# Fitting a nanobody to a DUF4183 domain

How does a binder grip a surface where greasy and polar groups sit side by side? That is the problem posed by this site on a DUF4183 domain-containing protein from Paenibacillaceae. Its strands offer valine, proline and threonine, while the neighbouring loops and helical turns mix isoleucine with aspartate, serine, asparagine and glutamine. A binder has to cover the nonpolar parts without stripping water from polar groups it cannot partner.

The target sequence: MPIVVPFEASRKFVTTAGQGTGSDASFSIAATSFIDDTGNSAIAFPNRYSYYLLDINGVLQLSSASTVSGNSITIPNGDTLDANIPILVEFIVN

The starting binder, a nanobody (VHH): QVQLVESGGGMVQPGGSLRLSCAASGFTFTNYPMSWVRRAPGKGPEWVSTIFWNDGFTSYADSVKGRFTISRDNAKNTLYLQMNSLKPEDTALYYCARGVINKGKLLSDHWGQGTQVTVSS

Modelled complex:
């Protein structure tokens, strides 16, 4: 018997740090450089969501460490990461 | 030096089950998507399944959906493929492959030697 919890849906996007462009404060990764949870190249990030979680190499980041638009995520100083470091972005929708 | 060593193959009757394992070494296993790819006699490689990192994010070829389950144990650096309801067309050499993502596409940059799966009466 399931417990009663608030409804939440998840959209997951995965890539590596080397897929980003720019440097310092402008380092960003286009949504199209991610694979989404259907296994396909993503087109855009969700337009509406309650919040998102950024995971860099298995370490959850503070929300102040990034900025998301529908077409990219900006991660200041992400250009200092080794190119194959995994990046996961999870959007939560209520 | 990346090493991927597959095991668990063998002969089985149609409808049977096998569990493949892939032991990984020489790289940080948890940082990489992992795939199973198979090559039937006289055929080119066919993608079977992929599992992404530590969240269990998985996908499957249509020909194996519902019958095969990919999993990984990051503590043991091991990739698995549980194969149920096996059919003669599943006969192939099965490879463990390490994935890399480039421009939203999953590519494979290393393979193991393969483990043979034979499904016949």
């Amino acid at each position: 018997m399931p417990i009663v919890v608030p409804f939440e849906a998840s959209r997951k996007f995965v890539t590596t740090a080397g897929q980003g462009t720019g440097s310092d404060a402008s380092f960003s990764i286009a949504a199209t450089s991610f694979i989404d949870d259907t296994g396909n190249s993503a087109i855009a990030f969700p337009n509406r969501y309650s919040y998102y979680l950024l995971d860099i190499n298995g370490v959850l980041q503070l929300s102040s460490a990034s900025t998301v638009s529908g077409n990219s995520i900006t991660i200041p100083n992400g250009d200092t990461l080794d190119a194959n470091i995994p990046i996961l972005v999870e959007f939560i929708v209520n | 030096q990346v090493q991927l060593v597959e095991s668990g193959g063998g002969m089985v009757q149609p409808g049977g089950s096998l569990r493949l394992s892939c032991a990984a070494s020489g790289f940080t296993f948890t940082n990489y998507p992992m795939s199973w790819v198979r090559r039937a006699p006289g055929k080119g490689p066919e993608w079977v399944s992929t599992i992404f990192w530590n969240d269990g994010f998985t996908s499957y070829a249509d020909s194996v959906k519902g019958r095969f389950t990919i999993s990984r144990d990051n503590a043991k650096n091991t990739l698995y493929l549980q194969m149920n309801s096996l059919k003669p067309e599943d006969t192939a050499l099965y490879y463990c492959a390490r994935g890399v993502i480039n421009k939203g596409k999953l590519l494979s940059d290393h393979w193991g030697q393969g483990t043979q799966v034979t499904v016949s009466s």

Numbering is sequential along each chain and follows no antibody scheme. All structures and outcomes here are computed predictions that no experiment has checked.

All three binding loops of the nanobody meet the target. CDR1 reaches target N84, CDR2 lies across the region around target V14, and CDR3 extends from there toward target Q19 and S33. Each mutant makes one substitution in the binder and is compared with the parent, the best design up to that point.

1. What does I to V at position 101 do? The mutant is less likely to bind, by the model. In the parent, this CDR3 isoleucine rests against target V14, T15 and I35, while its backbone hydrogen-bonds to target Q19. The valine mutant cannot be placed reliably, so its contacts are unknown. Valine is one carbon smaller and probably fills this hydrophobic spot less completely. I101 stays.

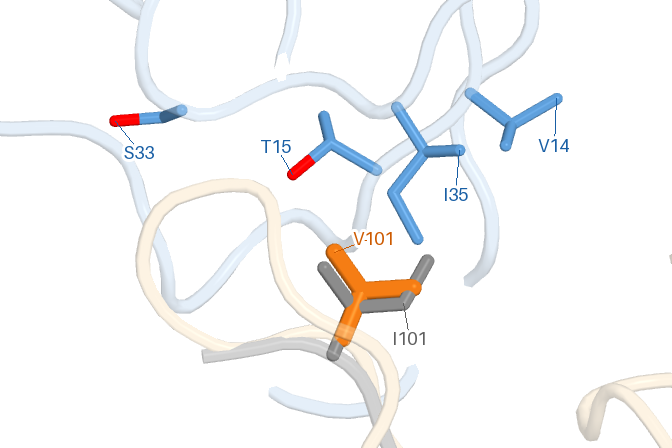
I to V at position 101 beside target V14, T15, S33 and I35, with the old side chain gray, the new one orange and target residues blue. Each close-up shows one of several predicted models, with close polar atoms joined by dashes; some don't hold up in repeat predictions, and the text doesn't count them.

2. How does Y to H at position 32 fare? The substitution is predicted to be neutral. Tyrosine in CDR1 hydrogen-bonds to target N84, whereas histidine only grazes that loop residue. This suggests that the bond itself is dispensable, at least when another aromatic ring takes the position. With no gain, the parent keeps Y32.

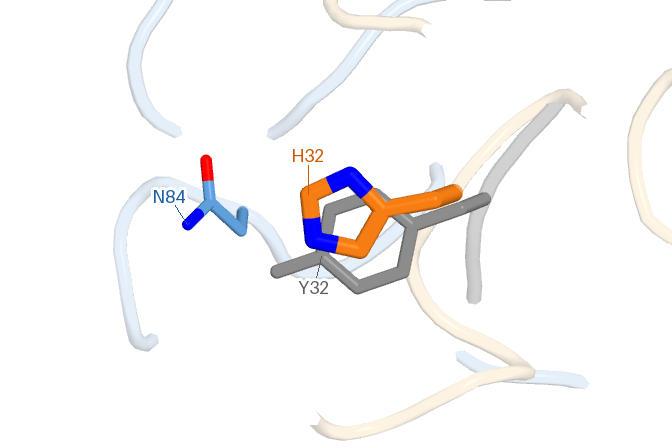
Y to H at position 32, next to target N84.

3. What comes of W to F at position 53, in CDR2? The result is a better predicted binder. Both rings lie against target V14 and P86, but with phenylalanine the backbone of binder G56 gains a hydrogen bond to target K12, and binder F57 reaches target F13. The smaller ring may let the loop settle more closely along the strand. This mutant becomes the parent.

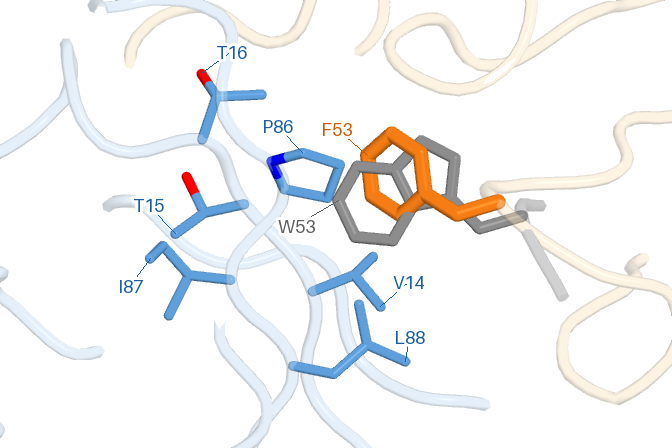
W to F at position 53, with target V14 to T16 and P86 to L88.

4. Does S to I at position 59 make a difference? It is predicted to be beneficial. Serine has no lasting contact with the target, while isoleucine reaches target G39. A glycine leaves its backbone exposed, and a branched nonpolar side chain can plausibly lie close against it, extending the area that CDR2 covers. I59 is carried forward along with F53.

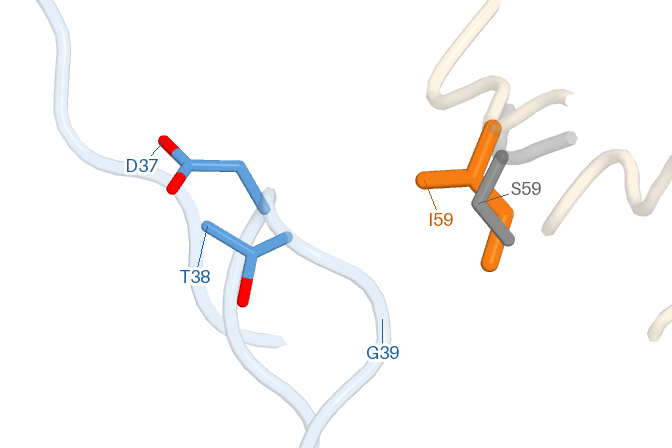
S to I at position 59, near target D37, T38 and G39.

5. What about F to S at position 53? This makes a poorer predicted binder. Serine still meets target P86 but loses the ring's contact with target V14. In CDR1, binder N31 picks up target P86 and binder Y32 leans on target N84, yet these additions apparently cannot make up for less cover on the hydrophobic valine. F53 stays.

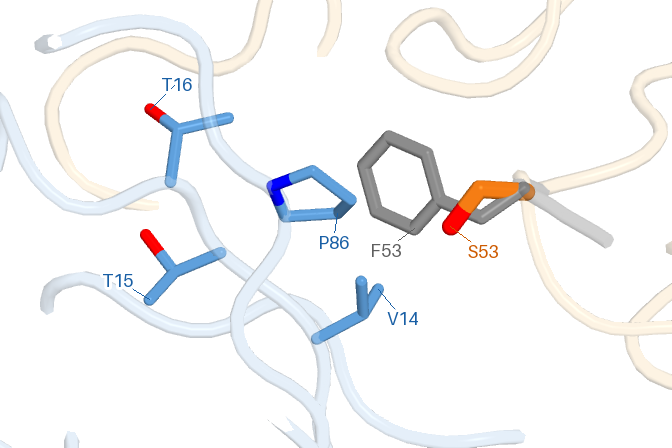
F to S at position 53, with target V14, T15, T16 and P86.

6. How does the binder respond to G to T at position 104? It is far less likely to bind, by the model. The backbone of this CDR3 glycine hydrogen-bonds to the backbone of target S33 and also to target S41. With threonine, no dependable binding arrangement emerges. Backbone pairing needs a close approach, which a branched side chain probably obstructs. The parent keeps G104.

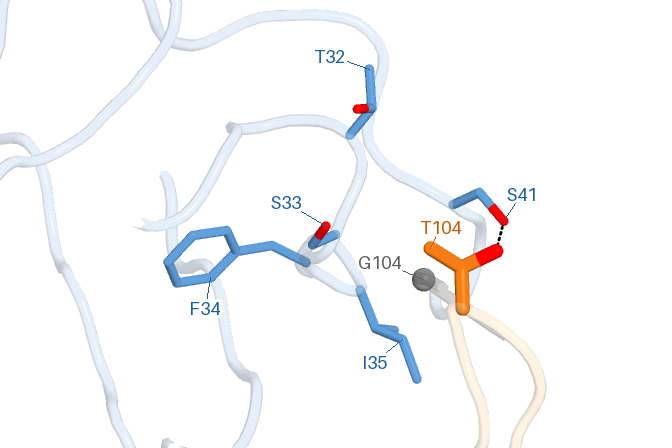
G to T at position 104, with target T32 to I35 and S41.

7. With I59 in place, what does F to W at position 53 do? The return to tryptophan is predicted to be deleterious. It covers target V14 and P86 as phenylalanine does, but the surrounding contacts shift. Binder F57 trades target F13 for L88, and binder N31 loses its packing against target N84. The larger ring seems to displace its neighbours, and F53 is retained.

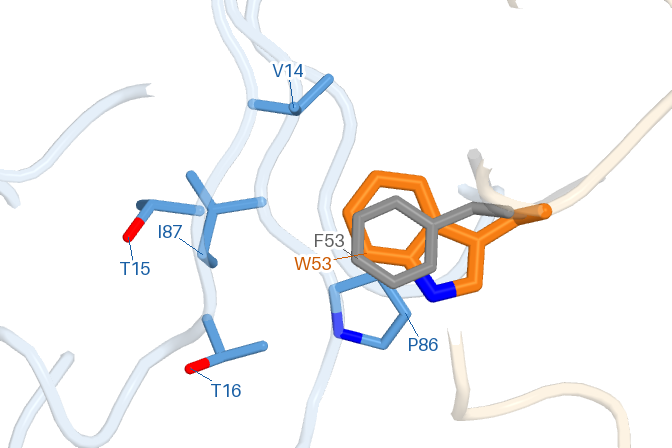
F to W at position 53, beside target V14 to T16, P86 and I87.

8. What follows from F to M at position 57? The mutant is more likely to bind, by the model. Phenylalanine touches target K12, F13, V14, D36 and D37. Methionine gives up K12 and F13, keeps the others and adds target I35. Its flexible, nonpolar chain may fit between strand and loop better than a rigid ring can. M57 joins F53 and I59 in the parent.

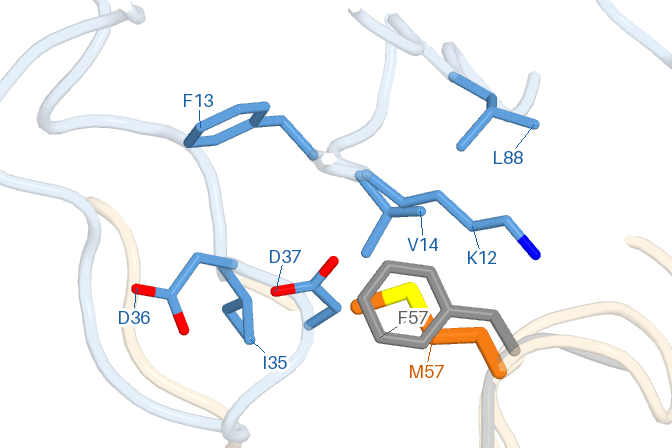
F to M at position 57, among target K12 to V14, I35 to D37 and L88.

9. Does N to G at position 102 matter? Yes, the substitution is predicted to be deleterious. Both residues merely brush target Q19, so the contacts do not explain the result. One possibility is that glycine loosens CDR3, making the loop more costly to hold in its bound shape. N102 stays.

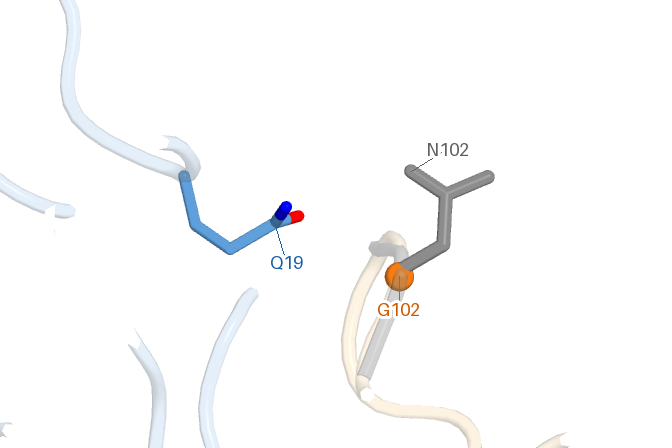
N to G at position 102, near target Q19.

10. How does Y to Q at position 32 turn out? It gives a much poorer predicted binder. The parent's tyrosine hydrogen-bonds to target N84, and although glutamine could do so in principle, the mutant has no trustworthy placement on the target. Since histidine is tolerated here, an aromatic ring may matter more than the bond, perhaps by supporting the shape of the loops. Y32 is kept.

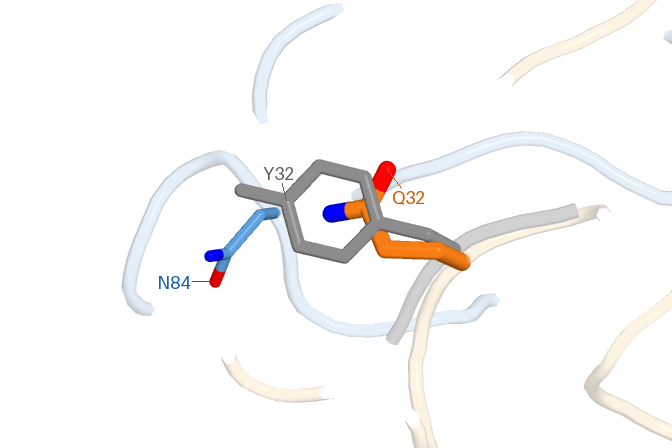
Y to Q at position 32, laid onto the parent's pose beside target N84.

11. What happens when K to E at position 103 reverses a charge? The mutant is about as likely to bind as the parent, by the model. Both residues hydrogen-bond to target Q19 through the backbone, which probably explains why the charge on the side chain counts for so little. The parent continues with K103.

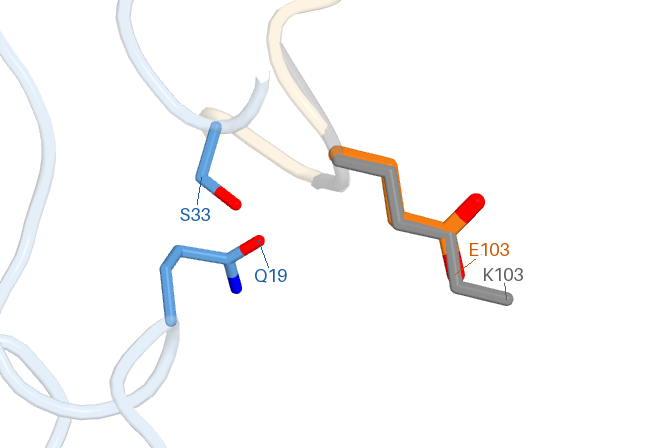
K to E at position 103, with target Q19 and S33.

12. What is the effect of G to Y at position 104? It is predicted to be strongly deleterious. Where glycine makes backbone hydrogen bonds to target S33 and S41, the tyrosine mutant finds no convincing fit. As with threonine, the side chain may lack room, or the loop may need a backbone shape that only glycine adopts easily. G104 remains.

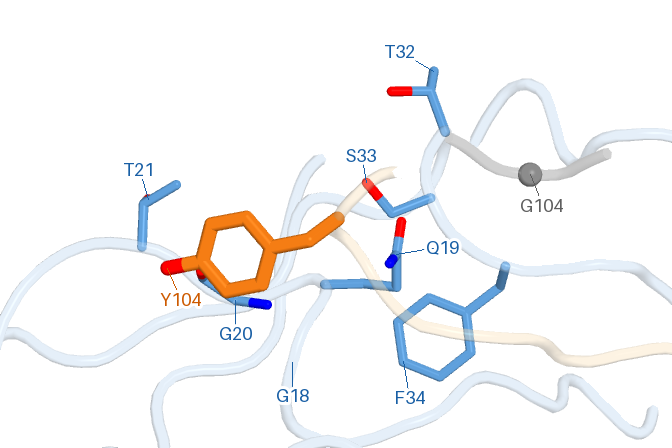
G to Y at position 104, laid onto the parent's pose with target G18 to T21 and T32 to F34.

13. Where does N to P at position 102 lead? It leads to a far poorer predicted binder. Asparagine makes only glancing contact with target Q19, yet with proline the whole complex becomes uncertain. Proline restricts the backbone and removes its amide hydrogen, which could distort a stretch where binder I101, K103 and G104 all bond to the target through their backbones. N102 is retained.

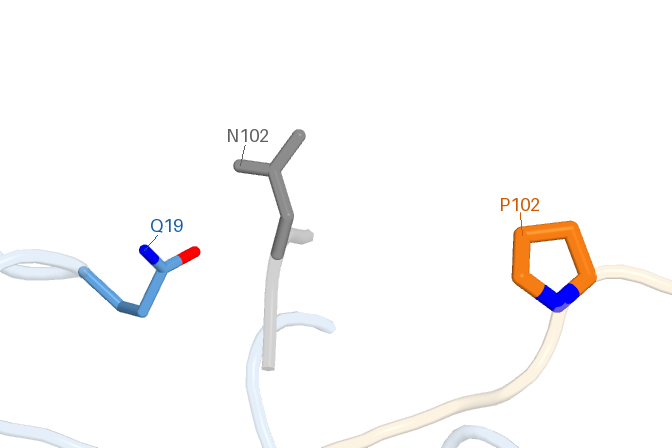
N to P at position 102, laid onto the parent's pose near target Q19.

14. How does I to Y at position 59 compare with the parent? The mutant is less likely to bind, by the model. In this parent, isoleucine sits against target T38 and G39. Tyrosine keeps both, adds target D37 and hydrogen-bonds to the backbone of target D36 and D37. Elsewhere, however, the bonds from binder G56 to target K12 and from binder G104 to target S41 disappear, as does the contact of binder M57 with target D36. Making room for the ring appears to cost more than its new bonds return, and I59 stays.

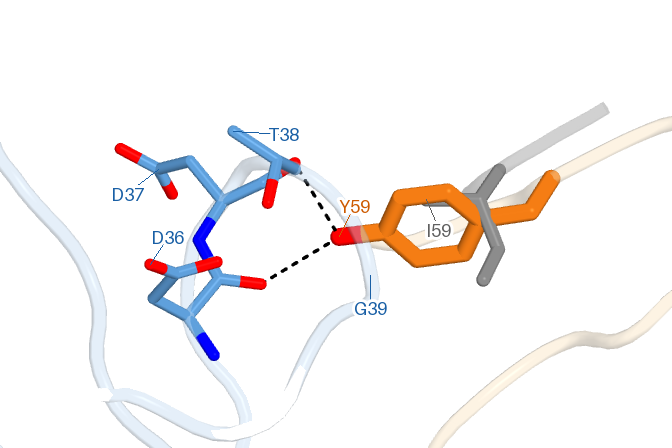
I to Y at position 59, beside target D36 to G39.

15. What does F to Q at position 53 bring? The change is predicted to be deleterious. Like serine, glutamine holds on to target P86 and loses target V14. A longer polar side chain thus seems no substitute for a flat hydrophobic face over the valine. The parent keeps F53.

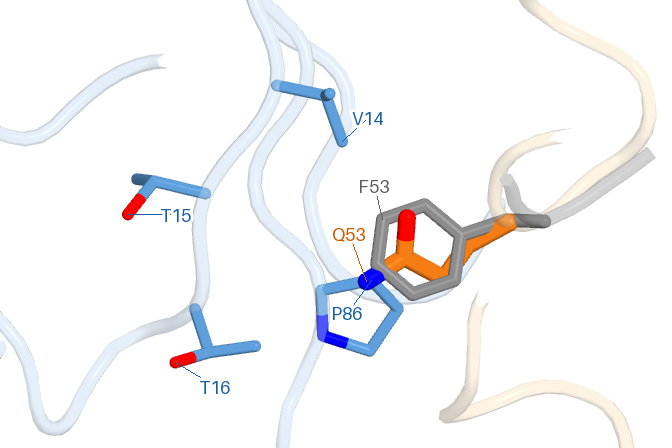
F to Q at position 53, with target V14, T15, T16 and P86.

16. And G to F at position 104? By the model, this mutant is much less likely to bind. It cannot be positioned with any certainty, so glycine's backbone bonds to target S33 and S41 have no clear counterpart. Threonine, tyrosine and phenylalanine differ in size and polarity but share an outcome, which points to a need for glycine itself. G104 stays.

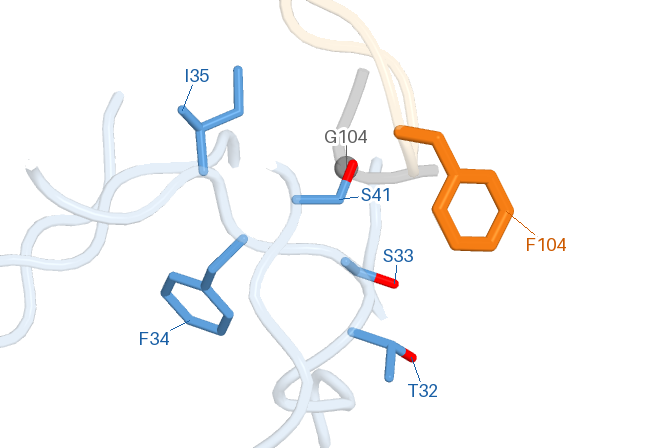
G to F at position 104, with target T32 to I35 and S41.

17. Now that the parent carries M57, how does F to W at position 53 fare? It is predicted to be strongly deleterious. Tryptophan preserves the contacts with target V14 and P86, while binder N31 again loses its packing against target N84. The penalty is larger than it is alongside F57, suggesting that the two CDR2 positions influence each other, though the contacts do not account for its size. F53 is kept.

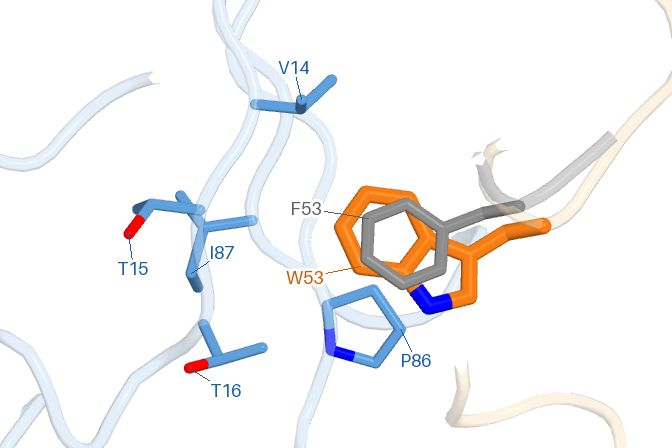
F to W at position 53, near target V14 to T16, P86 and I87.

18. What does I to S at position 59 do in this parent? Restoring serine yields a poorer predicted binder. Isoleucine's contacts with target T38 and G39 vanish, and serine makes no stable ones of its own. Binder M57 gains a contact with target K12, apparently too little to compensate. I59 remains.

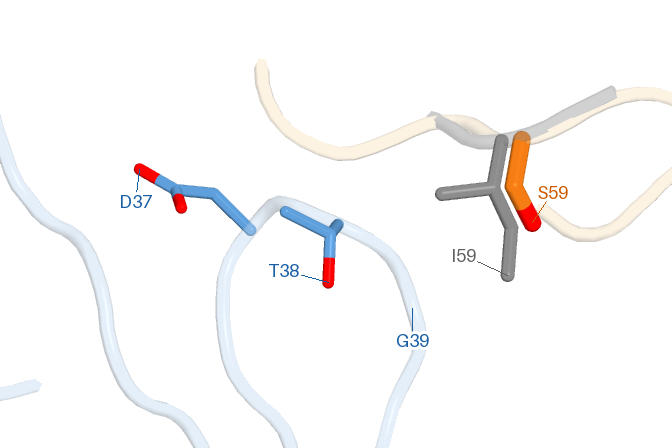
I to S at position 59, beside target D37, T38 and G39.

The best design overall is mutant 8, which combines W to F at position 53, S to I at position 59 and F to M at position 57, all in CDR2. It is a far better predicted binder than the start, although confidence in its modelled interface is only moderate.

Its sequence: QVQLVESGGGMVQPGGSLRLSCAASGFTFTNYPMSWVRRAPGKGPEWVSTIFFNDGMTIYADSVKGRFTISRDNAKNTLYLQMNSLKPEDTALYYCARGVINKGKLLSDHWGQGTQVTVSS

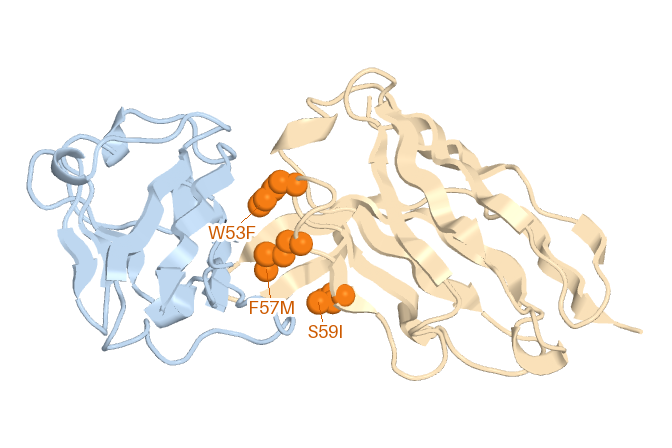
The whole final complex, with the target pale blue, the binder pale orange and the side chains that differ from the start as orange spheres.

So what does this target want from a binder? The predictions favor well-fitted hydrophobic cover over target V14, I35 and P86, supplied by binder F52, F53, M57 and I101. Phenylalanine suits position 53 better than bulkier tryptophan or polar serine and glutamine. Flexible methionine is preferred to phenylalanine at 57, and isoleucine to valine at 101, while position 52 is untested. At 59, isoleucine covers target T38 and G39, where serine seems too short and tyrosine disturbs other contacts.

Around that patch, the predictions favor preserving the polar contacts and the loop shapes behind them. Binder N31 and Y32 meet target N84, with an aromatic ring preferred at 32. The backbone of binder G56 bonds to target K12, and the CDR3 backbone bonds to target Q19, S33 and S41. Position 103 accepts either lysine or glutamate, but 102 does better with asparagine than with glycine. Above all, the predictions argue against glutamine at 32, proline at 102, tryptophan at 53 alongside M57, and replacing the glycine at 104.